The target is an NlpE-like protein, possibly a single domain of it: MSKLKIGSLLLFLFLGLNHGFSQTYKFKTTGLSVSVKEGKGKFGDWSELKPVSILVNLDTNKNRIVIYSEVIQLFEIIESLPVEESTTDLVYPFVCKDNNGEDCTLSFITRKKQDNRKQLYVKYEDRVFAYNIVNFE

The starting binder is a nanobody, numbered sequentially along its chain: QVQLVEYGGGSVQAGGYLRLSCVASGSTISSDLVGWYRQAPGKERELVASIFPEGTTFYADSVKGRFTISRDNAKNTVYLQMNSLKPEDTAVYYCAAVSLDTDFYSYWGQGTQVTVSS

Co-folded model of the target and the binder:
């Protein structure tokens, strides 16, 4: 169990956010492509983009992400990494453990030069699932 | 092992209502994420609503405001109240549960048919 440090609490107050306020974000997938690591080297070509319509819920106060596929994918957020922003991308990376105990990184991405389209990358040591997503509400 | 059985399906006219029950046996589901899914003929199974042990809920946009998911842990049961039913709600409805503990597999019921006539 982690506790907020004094500096972190002041940051929340500075941004005008209430401590303990639930932050829930909803998305829907529109497509899925997969890349797998070839041997011990680099990731291979992306698979053909498959249309998929799956609900996704990000809850930053409860430190969890759920992908409501037929086999439910539940992720515990271990650490929210610093937001990465460039001229092309805005990235929210989360270090996670899935419900089988495997380590992964989930990244919510806005492609700023592609009409702000959004993606969710689920990256394991040996495979990456790339979802195209839209806001759901 | 946990066994899930859905009750409450049937036929109803558009604008009507039904209440589905997902009754668990073999073990408690009080600590599980429980969801209702549906599958219409020729379509993929889709989430309708889910509920966490602490009461946090999540709804598909197509049912928000019309359907309400709830749980009664004393009866080891999760409900789906379906109001203002539409023909496009016609499907087999399944409940599913997954433990919030690691290494746990999703458990599914056998489903219950809901038919909404215009």
């Amino acid at each position: 169990m982690s506790k907020l440090k004094i500096g972190s609490l002041l940051l929340f107050l500075f941004l005008g956010l209430n401590h303990g306020f639930s932050q829930t974000y909803k998305f829907k997938t529109t497509g899925l492509s997969v890349s797998v690591k070839e041997g011990k080297g680099k990731f291979g070509d992306w698979s053909e983009l498959k249309p998929v319509s799956i609900l996704v819920n990000l809850d930053t106060n409860k430190n969890r992400i759920v992908i409501y596929s037929e086999v439910i994918q539940l992720f515990e957020i271990i650490e929210s990494l610093p937001v990465e922003e460039s001229t092309t991308d805005l990235v929210y990376p989360f270090v996670c453990k899935d419900n089988n105990g495997e380590d992964c990184t989930l990244s919510f991405i806005t492609r700023k030069k592609q009409d702000n389209r959004k993606q969710l990358y689920v990256k394991y040591e040996d495979r990456v699932f790339a979802y195209n997503i839209v806001n759901f509400e | 092992q946990v066994q899930l059985v859905e009750y409450g399906g049937g036929s109803v006219q558009a604008g009507g209502y039904l209440r589905l029950s997902c009754v668990a046996s073999g073990s408690t589901i009080s600590s599980d994420l429980v969801g209702w899914y549906r599958q219409a003929p020729g379509k993929e199974r889709e989430l309708v609503a889910s509920i966490f042990p602490e009461g946090t809920t999540f709804y598909a946009d197509s049912v928000k405001g019309r359907f309400t998911i709830s749980r009664d842990n004393a009866k080891n049961t999760v409900y789906l109240q379906m109001n203002s039913l539409k023909p496009e709600d016609t499907a087999v409805y399944y409940c599913a549960a997954v433990s919030l503990d690691t290494d746990f597999y999703s458990y599914w019921g056998q489903g219950t048919q809901v038919t909404v006539s215009s």

All structures and outcomes here are computed, so every statement about binding is a prediction and none is a measurement.

## Variant 1: position 52

The mutation is F to V at position 52 in the binder's CDR2, where the ring rests against target R64. The variant is predicted to bind far worse and cannot be placed reliably on the target. A short, branched valine may lose the contact with R64 while offering the charged surroundings nothing in return.

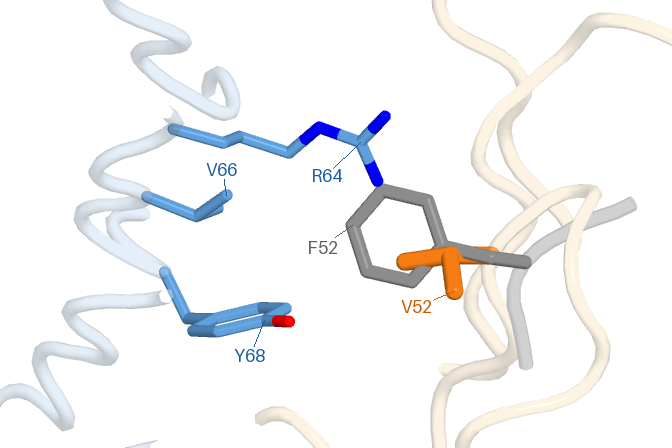
F to V at position 52 beside target R64, V66 and Y68, with the old side chain gray, the new one orange and target residues blue. In every panel, a dashed line is a polar contact in that particular model; some don't hold up in repeat predictions, and the text doesn't count them.

## Variant 2: position 54

This variant changes E to R at position 54 in CDR2. The glutamate forms salt bridges with target K62 and R64. The modelled interface deteriorates sharply, leaving the binding mode uncertain. The likely cause is charge reversal, which trades two attractions for repulsion from the same basic pair.

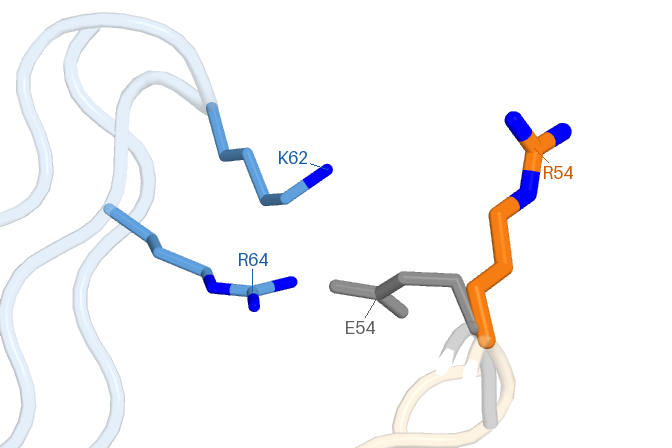
E to R at position 54, overlaid on the parent's pose, with target K62 and R64.

## Variant 3: positions 33 and 52

Two mutations come together: L to A at position 33 in CDR1, and F to W at position 52. L33 grazes target V66, Y68 and I72, while F52 lies against target R64. The pair comes out far behind in the prediction, with no dependable placement. Lost hydrophobic surface at 33 or excess bulk at 52 could each be responsible.

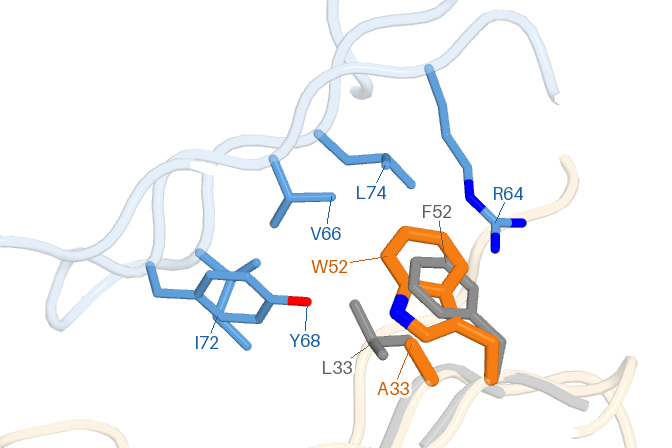
L to A at position 33 and F to W at position 52, overlaid on the parent's pose, with target R64, V66, Y68, I72 and L74.

## Variant 4: position 103

In CDR3, the mutation is D to Q at position 103, which only brushes target N99 and N100. It is predicted to be tolerated, with essentially no change. The glutamine keeps a faint contact with N99, suggesting a peripheral site where the charge matters little. The mutation is not carried forward.

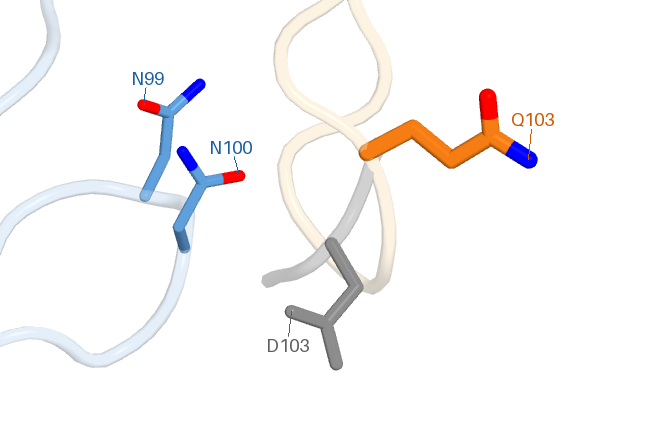
D to Q at position 103, with target N99 and N100.

## Variant 5: positions 56 and 58

CDR2 receives T to Q at position 56 and F to W at position 58. T56 skims target K62 and R64, and F58 sits against target K26, L55, N57 and Y68. This is expected to be a much weaker binder, and its position on the target is unresolved. The larger indole may not fit where phenylalanine does, although the glutamine could also contribute.

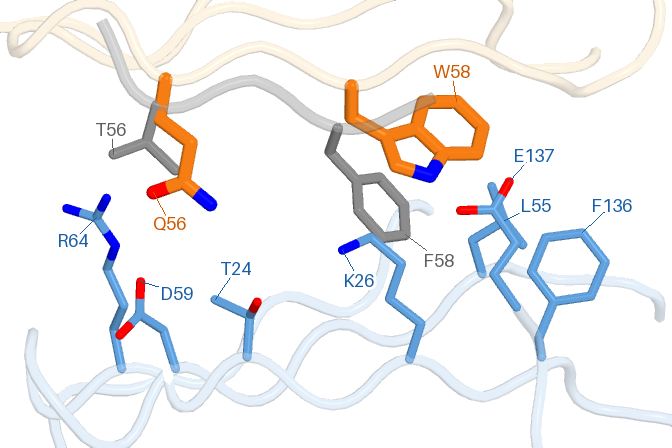
T to Q at position 56 and F to W at position 58, with target residues including K26, L55, R64 and F136.

## Variant 6: position 59

The mutation is Y to H at position 59, a CDR2 residue in marginal contact with target K26 and F136. It is predicted to be highly damaging, and no trustworthy complex emerges. Such light contacts do not explain the loss. The tyrosine may instead support the binder's own structure around F58.

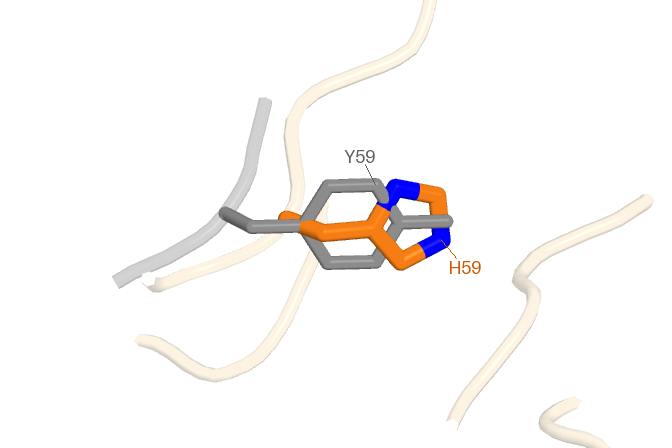
Y to H at position 59, with no target residue close enough to be drawn.

## Variant 7: position 50

This variant changes S to D at position 50 in CDR2. The serine lies against target Y68 and hydrogen bonds to it. Predicted binding is far worse, with no clear docking arrangement. Aspartate can accept a hydrogen bond, but burying its charge beside an aromatic ring is probably costly.

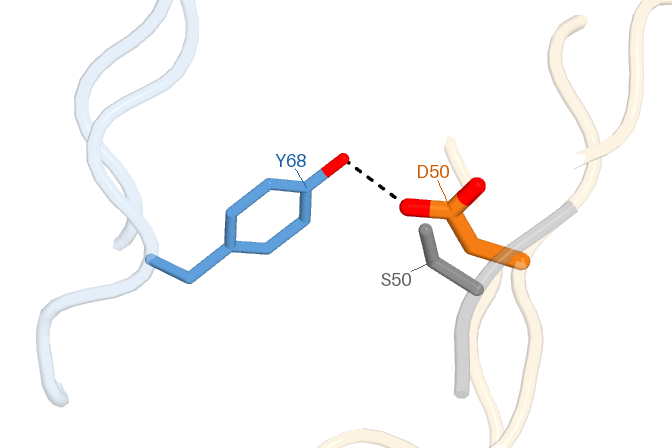
S to D at position 50, with target Y68.

## Variant 8: position 59

Here the mutation is Y to V at position 59, replacing the residue at the fringe of target K26 and F136. The variant comes out behind in the prediction, though less severely than with histidine. Its placement is uncertain, and the sparse contacts again give no explanation.

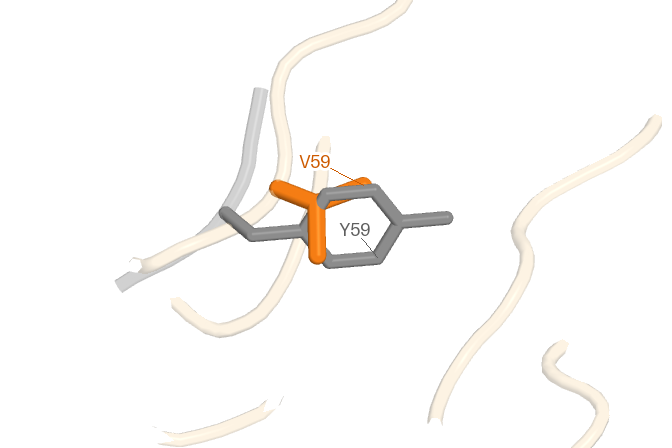
Y to V at position 59, with no target residue within drawing range.

## Variant 9: position 59

The same lightly contacting tyrosine, near target K26 and F136, now changes from Y to I at position 59. A weaker binder is expected, again without a reliable model of the complex. Neither aliphatic residue nor histidine substitutes for tyrosine, which is consistent with a structural role for its large ring.

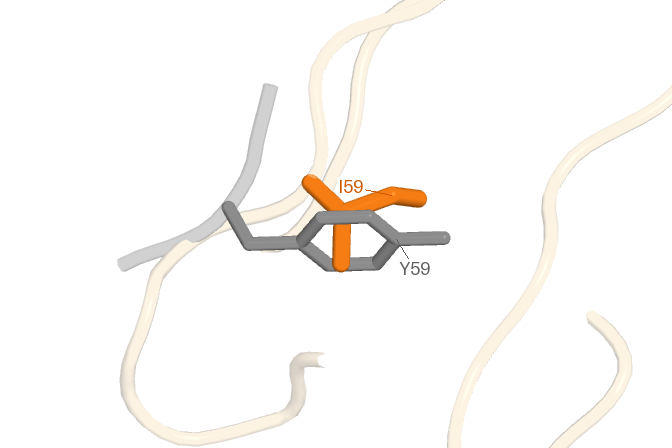
Y to I at position 59, with no target residue near enough to show.

## Variant 10: position 52

F to Y at position 52 adds a hydroxyl to the ring that meets target R64. The modelled interface deteriorates greatly, and the binder finds no convincing position. Keeping an aromatic ring is evidently not enough, perhaps because there is little room beyond its tip.

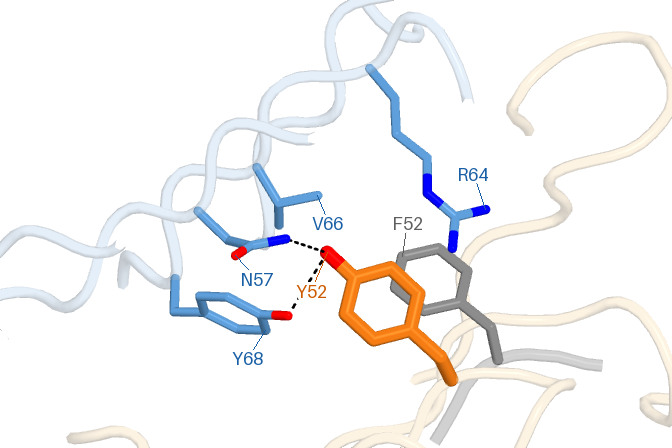
F to Y at position 52, with target N57, R64, V66 and Y68.

## Variant 11: position 50

The mutation is S to Y at position 50, replacing the hydrogen-bond partner of target Y68. The variant is predicted to bind much worse and cannot be docked with confidence. Tyrosine probably overfills the space against Y68. Together with the aspartate result, this suggests a need for a small, neutral side chain.

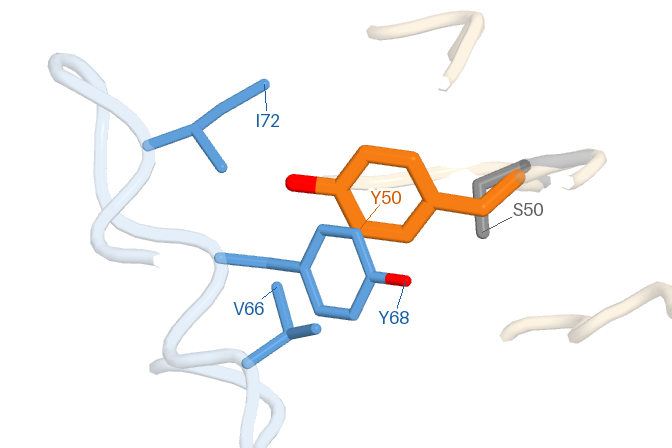
S to Y at position 50, overlaid on the parent's pose, with target V66, Y68 and I72.

## Variant 12: positions 33 and 106

This variant combines L to R at position 33 with S to Y at position 106 in CDR3. L33 lightly touches target V66, Y68 and I72, and S106 grazes I72. The combination is predicted to be very damaging, leaving the complex ill defined. A charge against that hydrophobic patch is a plausible cause, but so is a rigid ring at 106.

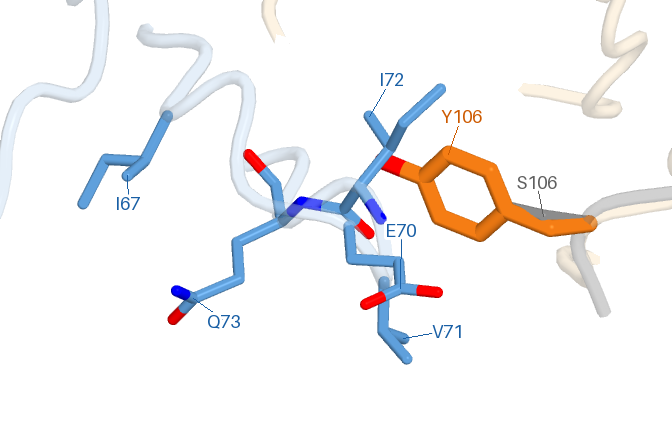
S to Y at position 106, overlaid on the parent's pose, with target I67, E70, V71, I72 and Q73.

## Variant 13: position 100

L to A at position 100 shortens the CDR3 side chain that leans on target L74. The variant is expected to be a weaker binder, and its placement is doubtful. Alanine is probably too short to preserve the hydrophobic contact between the two leucines.

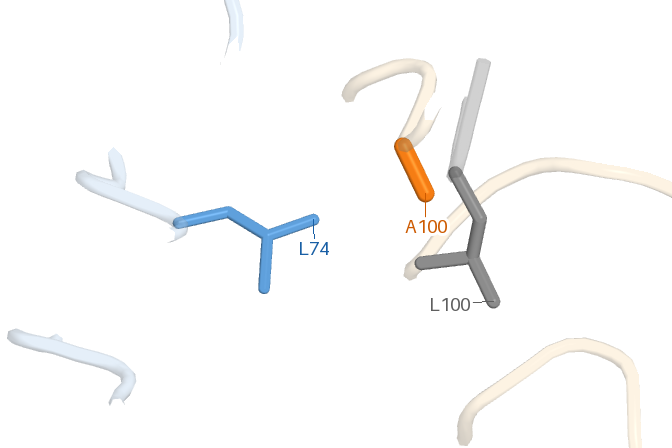
L to A at position 100, with target L74.

## Variant 14: position 104

The mutation is F to R at position 104 in CDR3, where the ring makes only a glancing contact with target N99. The modelled interface improves, and this variant becomes the parent sequence. R104 lies against both target N99 and N100, although the salt bridge from binder R45 to target E70 is lost. A flexible, polar side chain likely suits these asparagines better than phenylalanine does.

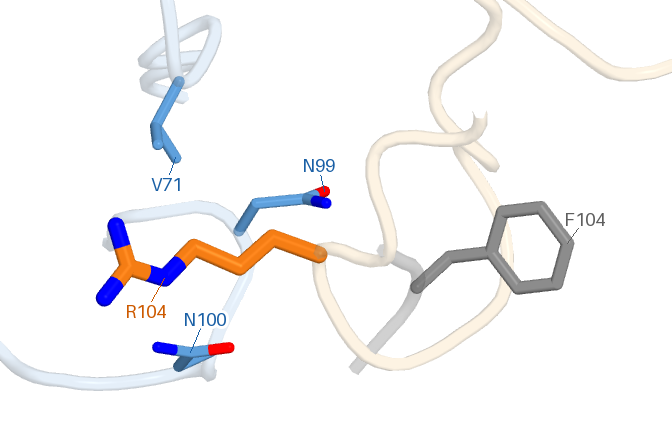
F to R at position 104, with target V71, N99 and N100.

## Variant 15: positions 52 and 104

The new parent sequence receives F to E at position 52 and R to H at position 104. In it, F52 contacts target R64 and V66, and R104 contacts target N99 and N100. The pair comes out ahead in the prediction, and both mutations are carried forward.

E52 forms a salt bridge with target K62, despite lying near the like charge of target D59. H104 rests against target L74 and N99. Binder L33 settles onto target Y68, and binder Y37 gains contact with target E70 and a hydrogen bond to the backbone of V71. Binder E54 loses its salt bridge to target R64, binder W108 leaves target E70, and binder K64 is no longer close to the like charge of target K26.

Glutamate may offer the basic patch an attraction that valine, tryptophan and tyrosine cannot, while histidine spans a polar and a hydrophobic neighbor. Neither mutation is tested alone, so the gain belongs to the pair.

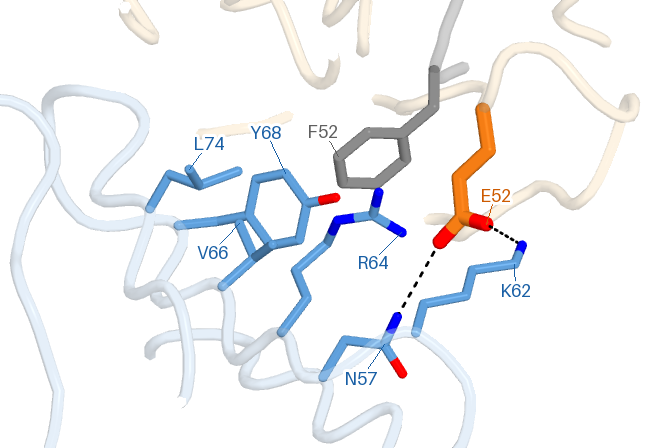
F to E at position 52, with target N57, K62, R64, V66, Y68 and L74.

## Variant 16: position 106

This variant changes S to Q at position 106, which has no persistent target contact in the current parent sequence. The mutation is predicted to be advantageous and is kept. Q106 lies along target I72 and hydrogen bonds to its backbone. Elsewhere, binder K64 gains a salt bridge with target E137, while binder V98 loses contact with target L74. Glutamine probably supplies the reach that serine lacks, with more flexibility than the tyrosine tried earlier.

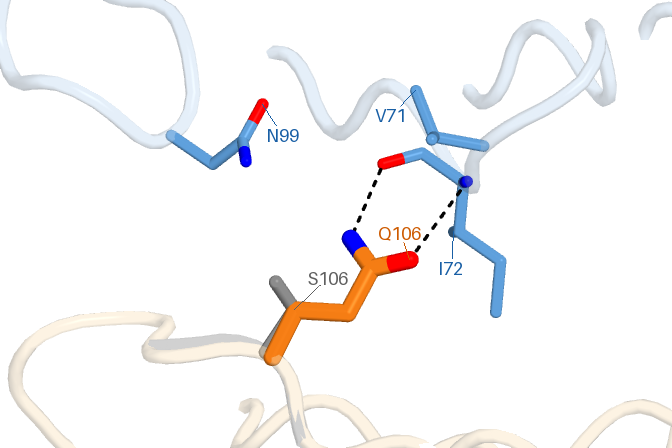
S to Q at position 106, with target V71, I72 and N99.

## Variant 17: positions 99 and 104

CDR3 receives S to D at position 99 and H to R at position 104. S99 just reaches target L74, and H104 sits against target L74 and N99. The variant is predicted to bind far worse than the parent sequence. Neither new residue holds a stable contact with the target. Since arginine at 104 was favorable earlier, the aspartate may be disturbing the loop, or arginine may suit this background less well. The two effects cannot be separated.

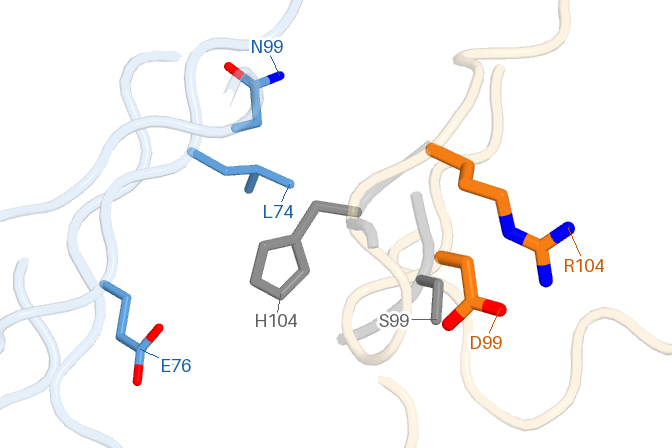
S to D at position 99 and H to R at position 104, with target L74, E76 and N99.

## Variant 18: positions 33 and 50

The mutations are L to R at position 33 and S to Y at position 50. L33 now sits against target V66 and Y68, and S50 still hydrogen bonds to Y68. A much weaker binder is expected, with no credible placement. Tyrosine at 50 was already damaging alone in the earlier prediction, so this says little about arginine at 33. Both plausibly crowd Y68.

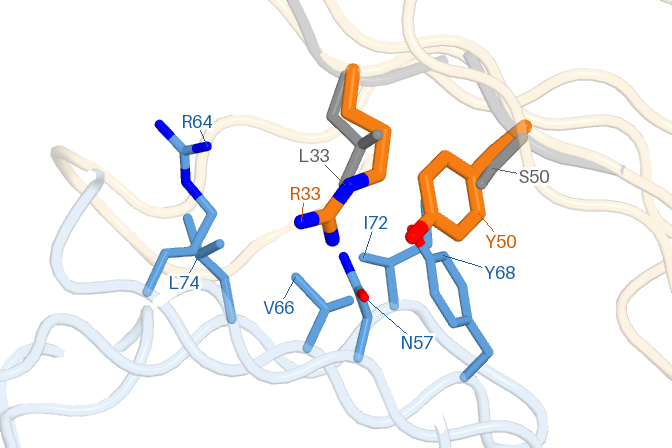
L to R at position 33 and S to Y at position 50, overlaid on the parent's pose, with target residues including V66, Y68 and I72.

## The resulting design and what the target favors

The best design is variant 16, which differs from the start by F to E at position 52, F to H at position 104 and S to Q at position 106. It is predicted to bind far better than the starting nanobody, and its interface is modelled with confidence.

Its sequence is: QVQLVEYGGGSVQAGGYLRLSCVASGSTISSDLVGWYRQAPGKERELVASIEPEGTTFYADSVKGRFTISRDNAKNTVYLQMNSLKPEDTAVYYCAAVSLDTDHYQYWGQGTQVTVSS

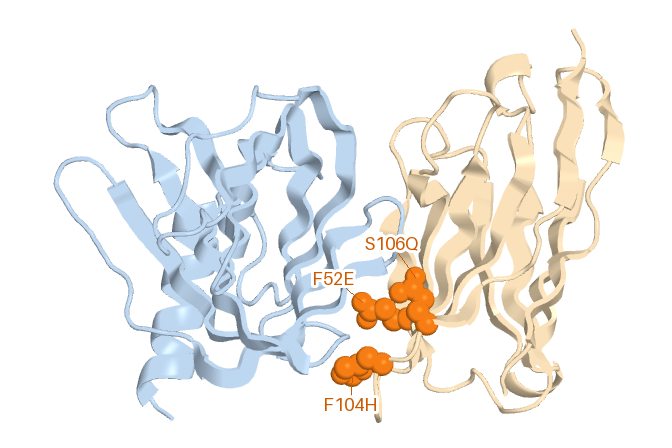
The whole final complex, with the target pale blue, the binder pale orange and side chains that differ from the start as orange spheres.

The predictions favor close, uncharged contacts around target Y68. Binder L33, L47, S50 and F58 surround it, with a small hydrogen-bonding residue preferred at 50 and F58 also reaching target K26, L55 and F136. Near target K62, they favor acidic side chains: glutamate at binder position 54 and, in combination with H104, at 52.

Along target I72 and L74, the models favor the hydrophobic contacts of binder V98 and L100, a polar residue at 104 that reaches target N99, and glutamine at 106 to bond with the backbone of I72. The framework contributes too, although these positions are not varied. Binder Y37 and R45 hydrogen bond to the target backbone across S69 to V71, and binder D61 and K64 pair with target K28 and E137.

In the binder, the predictions argue against a positive charge at 54, bulk or an acid at 50, valine or a larger aromatic at 52, shortening L100, and replacing Y59 despite its slight contact. The substitutions at 33, 56, 58 and 99 fare poorly only in combinations, so they call for caution without being individually ruled out.